# Side-chain substitutions in a minibinder against the USP19 CS domain

The target is the CS domain of human ubiquitin carboxyl-terminal hydrolase 19 (USP19).

Target sequence: LAFVKNDSYEKGPDSVVVHVYVKEICRDTSRVLFREQDFTLIFQTRDGNFLRLHPGCGPHTTFRWQVKLRNLIEPEQCTFCFTASRIDICLRKRQSQRWGGLE

Starting binder: SRRVRARPEKDGRLIKNVRDRRRVVRLIGMRIGAGYFFAWNGDDELREESVELFKELWDRLVAQ

Folding the sequences together gives this model.
């Protein structure tokens, strides 16, 4: 199972942005769940280049990435978006402080 | 019955295969930092019990 390419950065005092580089997300079956100190990305993809990195996986495979966060977020103010080239996740910090890292 | 093969890596990755006795279907997971990444090939929804079992096995391997 190959590592999913991702990065993150702090966007001002109140937000952290996470990018997950997977294309061709199946919007009907993919989502992000937020809790007070984690998020869980659940997705399926038809991207052949991604799937070739995961032998035995295909469009039917469900990928799940759960990240324990360094600090608390406000789950109801967090958002996500599936774009043509990646998944964008915006975490709303509970306290306006630098995290210095995602987890 | 299931088959478990755990291979801890320096980066905190753990690859575990869970085989359904009726078919070759796997839950493959790895720990990335404080998080977990899974691939599930079953024709049903990945059950939280399976996810929690993987995390439990990971914790036991790290504690050794």
């Amino acid at each position: 199972l190959a590592f999913v390419k991702n990065d993150s950065y702090e966007k001002g005092p109140d937000s952290v942005v996470v990018h997950v580089y997977v294309k061709e997300i199946c919007r009907d079956t993919s989502r992000v769940l937020f809790r007070e100190q984690d998020f869980t990305l659940i997705f399926q993809t038809r991207d052949g280049n991604f799937l070739r990195l995961h032998p035995g996986c295909g469009p039917h495979t469900t990928f799940r990435w759960q990240v324990k966060l360094r600090n608390l977020i406000e789950p109801e103010q967090c958002t996500f978006c599936f774009t043509a080239s990646r998944i964008d996740i915006c975490l709303r910090k509970r306290q306006s402080q630098r995290w210095g890292g995602l987890e | 019955s299931r088959r478990v093969r755990a291979r801890p890596e320096k980066d905190g990755r753990l690859i575990k295969n869970v085989r359904d006795r009726r078919r070759v279907v796997r839950l493959i997971g790895m720990r990335i930092g404080a998080g977990y990444f899974f691939a599930w090939n079953g024709d049903d929804e990945l059950r939280e019990e399976s996810v929690e079992l993987f995390k439990e096995l990971w914790d036991r391997l790290v504690a050794q």

However plausible they seem, all structures and binding outcomes here are computed, not measured.

## Step 1: F38I

Problem: F38, on the binder's third strand, pairs its backbone with target R64 and rests against that residue. In what direction, if any, would F38I move predicted binding?

Solution: Upward, making this variant the running best. I38 keeps the backbone pairing but gives up the packing, while binder W40 settles against target T62 and R64. Isoleucine's branched shape favors strands, and its smaller size may leave room for the tryptophan.

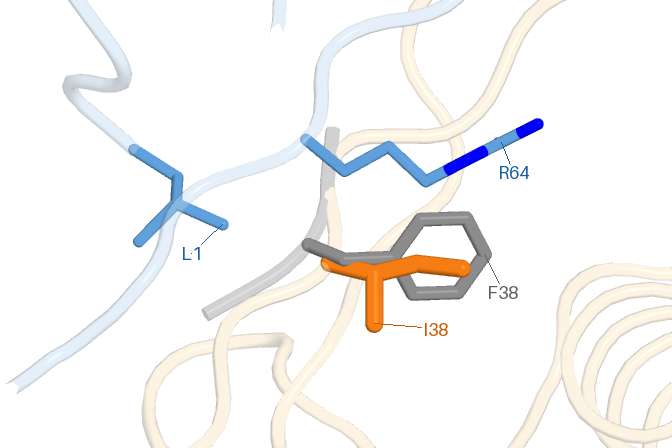
F38I near target L1 and R64, with the old side chain gray, the new one orange and target residues blue. These views use one predicted model apiece and draw its polar contacts as dashes; only those that persist from model to model count as bonds in the text.

## Step 2: A39Y

Problem: Next along the binder's strand, A39 sits against target F63. What does A39Y do to predicted affinity?

Solution: It reduces it sharply, so alanine stays. The binder can no longer be placed reliably on the target. The likely reason is that a space suited to a methyl group cannot hold an aromatic ring.

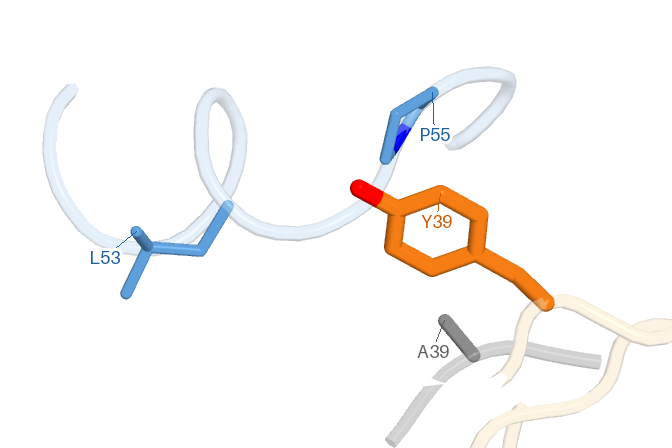
A39Y with target L53 and P55, the old binder overlaid on the new pose.

## Step 3: G35H

Problem: G35, on the same binder strand, only grazes target Q66 and E103. If you tried G35H, what outcome would you anticipate?

Solution: Essentially no change in predicted binding, and glycine stays. H35 hydrogen-bonds to target W65 and E103 and lies against V67, but binder I32 loses target F3 and binder A34 loses its bond to E103. Gains and losses may cancel.

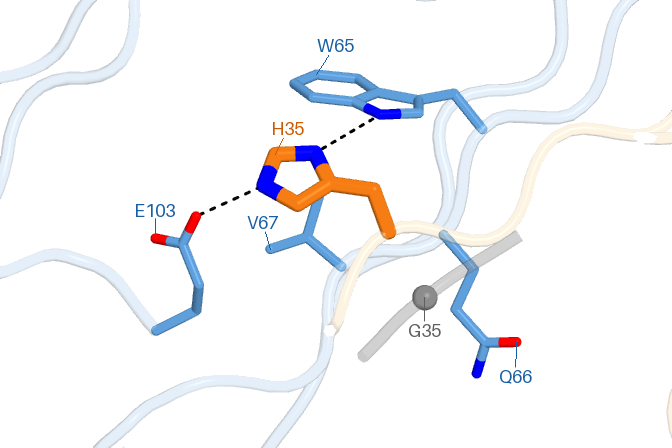
G35H beside target W65, Q66, V67 and E103.

## Step 4: G35D+F37L

Problem: Binder G35 makes little contact, whereas F37 nestles among target F3, H54, F63 and W65. Would skipping G35D+F37L mean missing a better binder?

Solution: No, predicted binding declines steeply, and the pair is set aside. No dependable pose emerges. Leucine may fill the aromatic cluster poorly, or aspartate may repel target E103; this step cannot separate the effects.

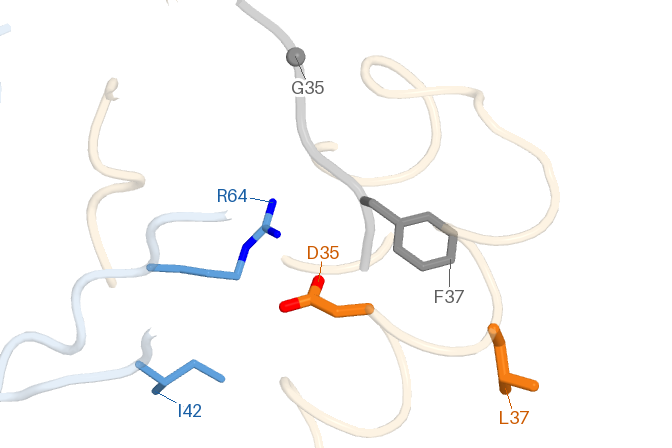
G35D+F37L with target I42 and R64, the old binder overlaid on the new pose.

## Step 5: F37D+W40F

Problem: Binder F37 occupies that aromatic cluster, while W40 pairs its backbone with target T62 and leans on T62 and R64. Is F37D+W40F worse at binding than the running best?

Solution: Yes, it is predicted to be far worse, and neither substitution is kept. The binder's placement is again uncertain. Burying a charge among aromatic rings is probably costly, though the smaller ring at position 40 could contribute.

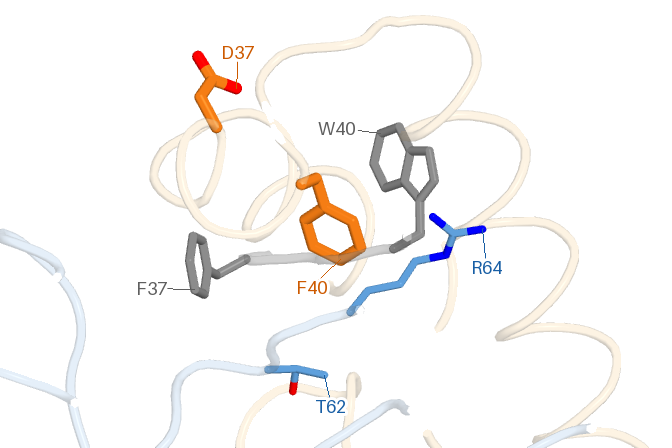
F37D+W40F with target T62 and R64, the old binder overlaid on the new pose.

## Step 6: I38Q

Problem: Binder I38 holds target R64 through backbone hydrogen bonding. Which way, if any, would I38Q move predicted binding?

Solution: Far downward, with no trustworthy pose, so isoleucine remains. Glutamine offers the same backbone groups, so the contacts alone do not explain this. A hydrophobic side chain may be needed to hold the strand in shape.

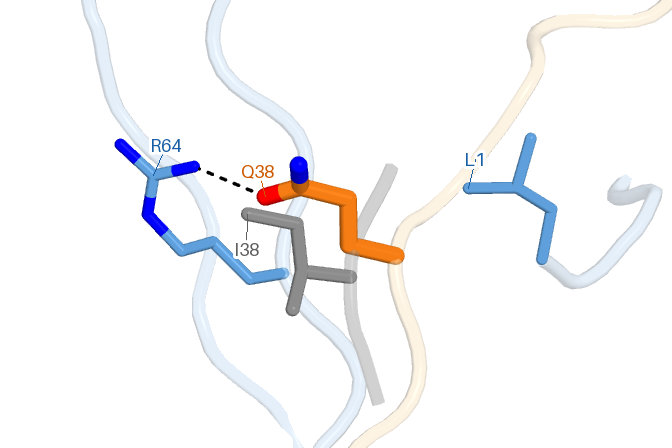
I38Q near target L1 and R64.

## Step 7: A39H

Problem: Return to binder A39 and its contact with target F63. What does A39H do to affinity?

Solution: It greatly reduces predicted affinity, and the running best stands. The binding arrangement is unclear. Histidine fares as tyrosine does, suggesting that this position has little room for a ring.

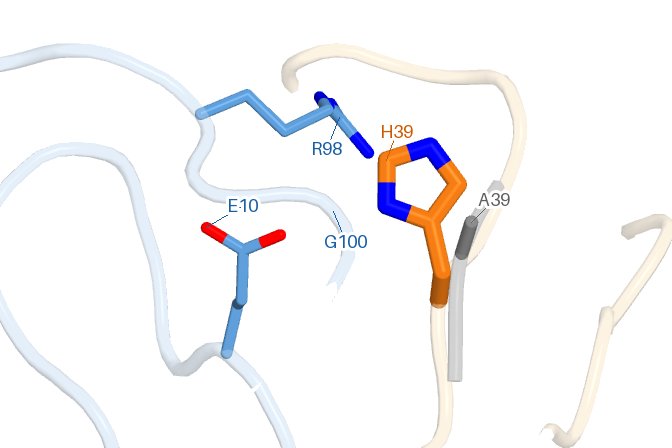
A39H with target E10, R98 and G100, the old binder overlaid on the new pose.

## Step 8: R13T

Problem: R13, in a binder loop, brushes target L53, H54 and P55. What would you anticipate from R13T?

Solution: A large predicted improvement, and R13T joins F38I in the running best. The pose shifts, and T13 hydrogen-bonds to the backbone of target L1. Binder I28 and F37 now also meet L1, and binder P8 reaches target F3, although the salt bridge from binder E48 to target R64 is lost. The short threonine probably lets the target's N-terminus settle against the binder's hydrophobic side chains.

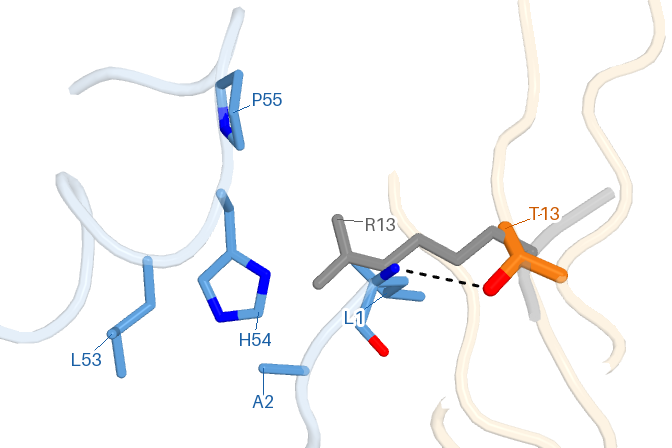
R13T with target L1, A2, L53, H54 and P55.

## Step 9: I28F

Problem: I28, on the binder's second strand, rests on target L1. Would leaving I28F off the panel mean missing a better binder?

Solution: No, it is predicted to bind about the same, and isoleucine stays. F28 scarcely reaches L1, but binder D11 bonds to that residue's backbone and binder E48 regains target R64. These adjustments may offset the looser packing.

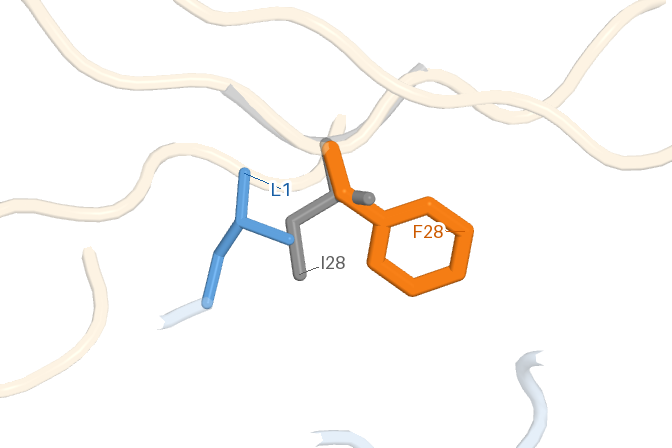
I28F beside target L1.

## Step 10: M30Y

Problem: M30, further along that binder strand, also touches target L1. Is M30Y worse at binding than the running best?

Solution: Yes, much worse in the prediction, so methionine is retained. Yet Y30 contacts target L1, A2 and F3 and hydrogen-bonds to the backbone of A2, F3 and V4. Meanwhile, binder P8 and I28 lose their hold on target F3 and L1, respectively. The rigid ring may displace the target's N-terminus, but the contacts do not readily explain so large a decline.

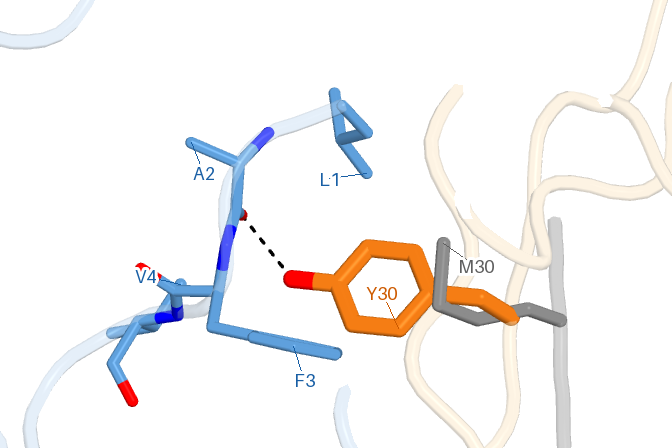
M30Y beside target L1, A2, F3 and V4.

## Step 11: W40H

Problem: Binder W40 spans target T62 and R64. In what direction, if any, would W40H move predicted binding?

Solution: Downward, so tryptophan stays. H40 preserves both backbone pairing and packing with T62 but loses R64. The smaller ring probably cannot replace the broad face that tryptophan offers an arginine.

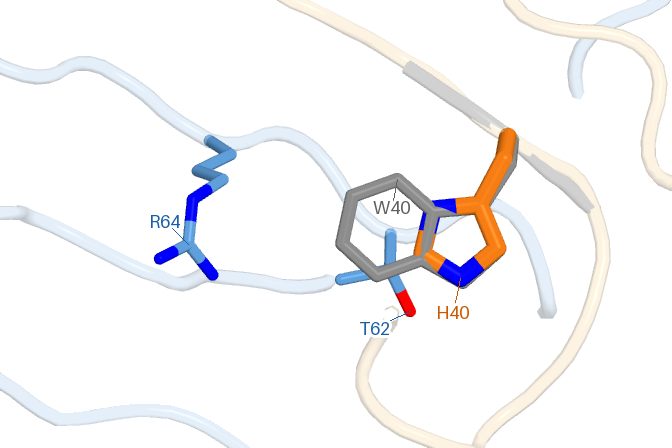
W40H beside target T62 and R64.

## Step 12: A34S+Y36W

Problem: The backbone of binder loop residue A34 bonds to target E103, and binder Y36 pairs its backbone with target Q66. If you tried A34S+Y36W, what would you expect?

Solution: An improvement in predicted binding, and both enter the running best. S34 keeps the backbone bond, fits against E103, and adds hydrogen bonds to E103 and the backbone of target K68. W36 pairs with Q66 as before, and binder M30 gains target F3 as binder P8 loses it. The serine hydroxyl offers a plausible explanation, but neither substitution is tested alone, so the credit belongs to the pair.

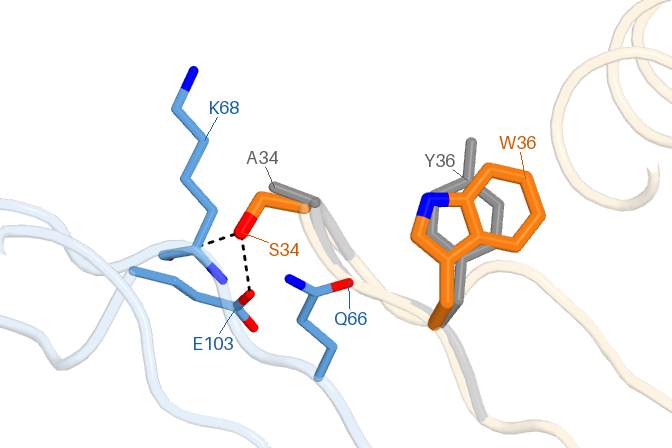
A34S+Y36W beside target Q66, K68 and E103.

## Step 13: V51I

Problem: V51, on the binder's helix, lies against target R64. What does V51I do to affinity?

Solution: It leaves predicted affinity about where it is, and valine stays. I51 touches the same arginine, so the extra carbon apparently adds little.

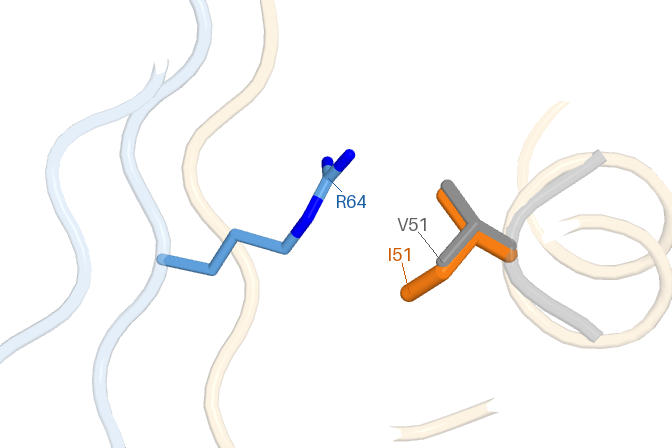
V51I beside target R64.

## Step 14: K16L

Problem: K16, on the binder's first strand, has no lasting contact with the target. Would dropping K16L mean missing a better binder?

Solution: No, predicted binding is comparable, and lysine stays. L16 does not engage the target either, which probably explains why removing the charge matters little despite some reshuffled contacts elsewhere.

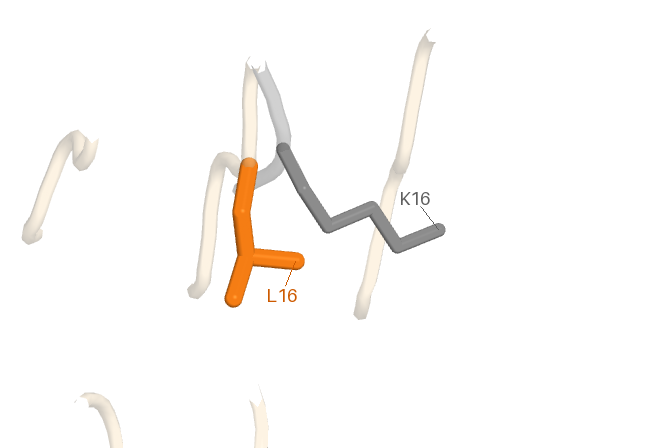
K16L, with no target residue close enough to be drawn.

## What this target wants from a binder

The best design overall carries R13T+A34S+Y36W+F38I and is predicted to bind far better than the starting binder, with a confidently modelled interface.

Final binder: SRRVRARPEKDGTLIKNVRDRRRVVRLIGMRIGSGWFIAWNGDDELREESVELFKELWDRLVAQ

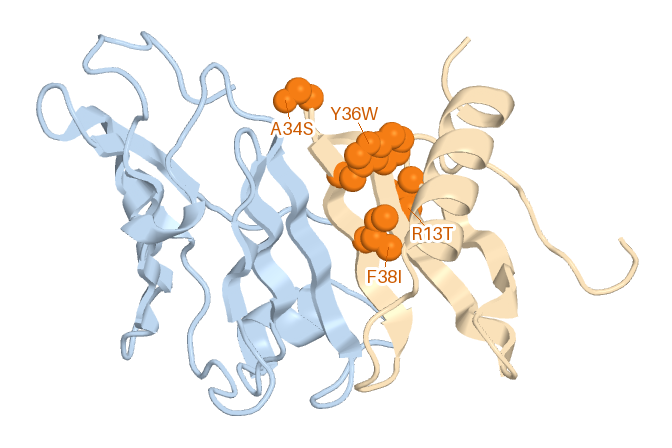
The final complex, with the target pale blue, the binder pale orange and side chains that differ from the start as orange spheres.

The predictions favor a binder strand whose positions 36, 38 and 40 pair with the backbone of target Q66, R64 and T62. Along it, they prefer a small alanine at 39 against target F63, a hydrophobic, branched isoleucine at 38, and a broad tryptophan at 40. Binder F37 appears well suited to target F3, F63 and W65, although it is only ever replaced alongside another substitution.

Around that strand, the predictions favor short hydroxyl-bearing loop residues: threonine at 13 for the backbone of target L1, and serine at 34, tested together with tryptophan at 36, for target K68 and E103. The binder's hydrophobic I28, M30 and I32 cover target L1 and F3.

They disfavor rings at binder position 39, glutamine at 38, tyrosine at 30, histidine at 40, and both pairs that remove F37. As G35H and M30Y show, additional contacts do not by themselves improve predicted binding.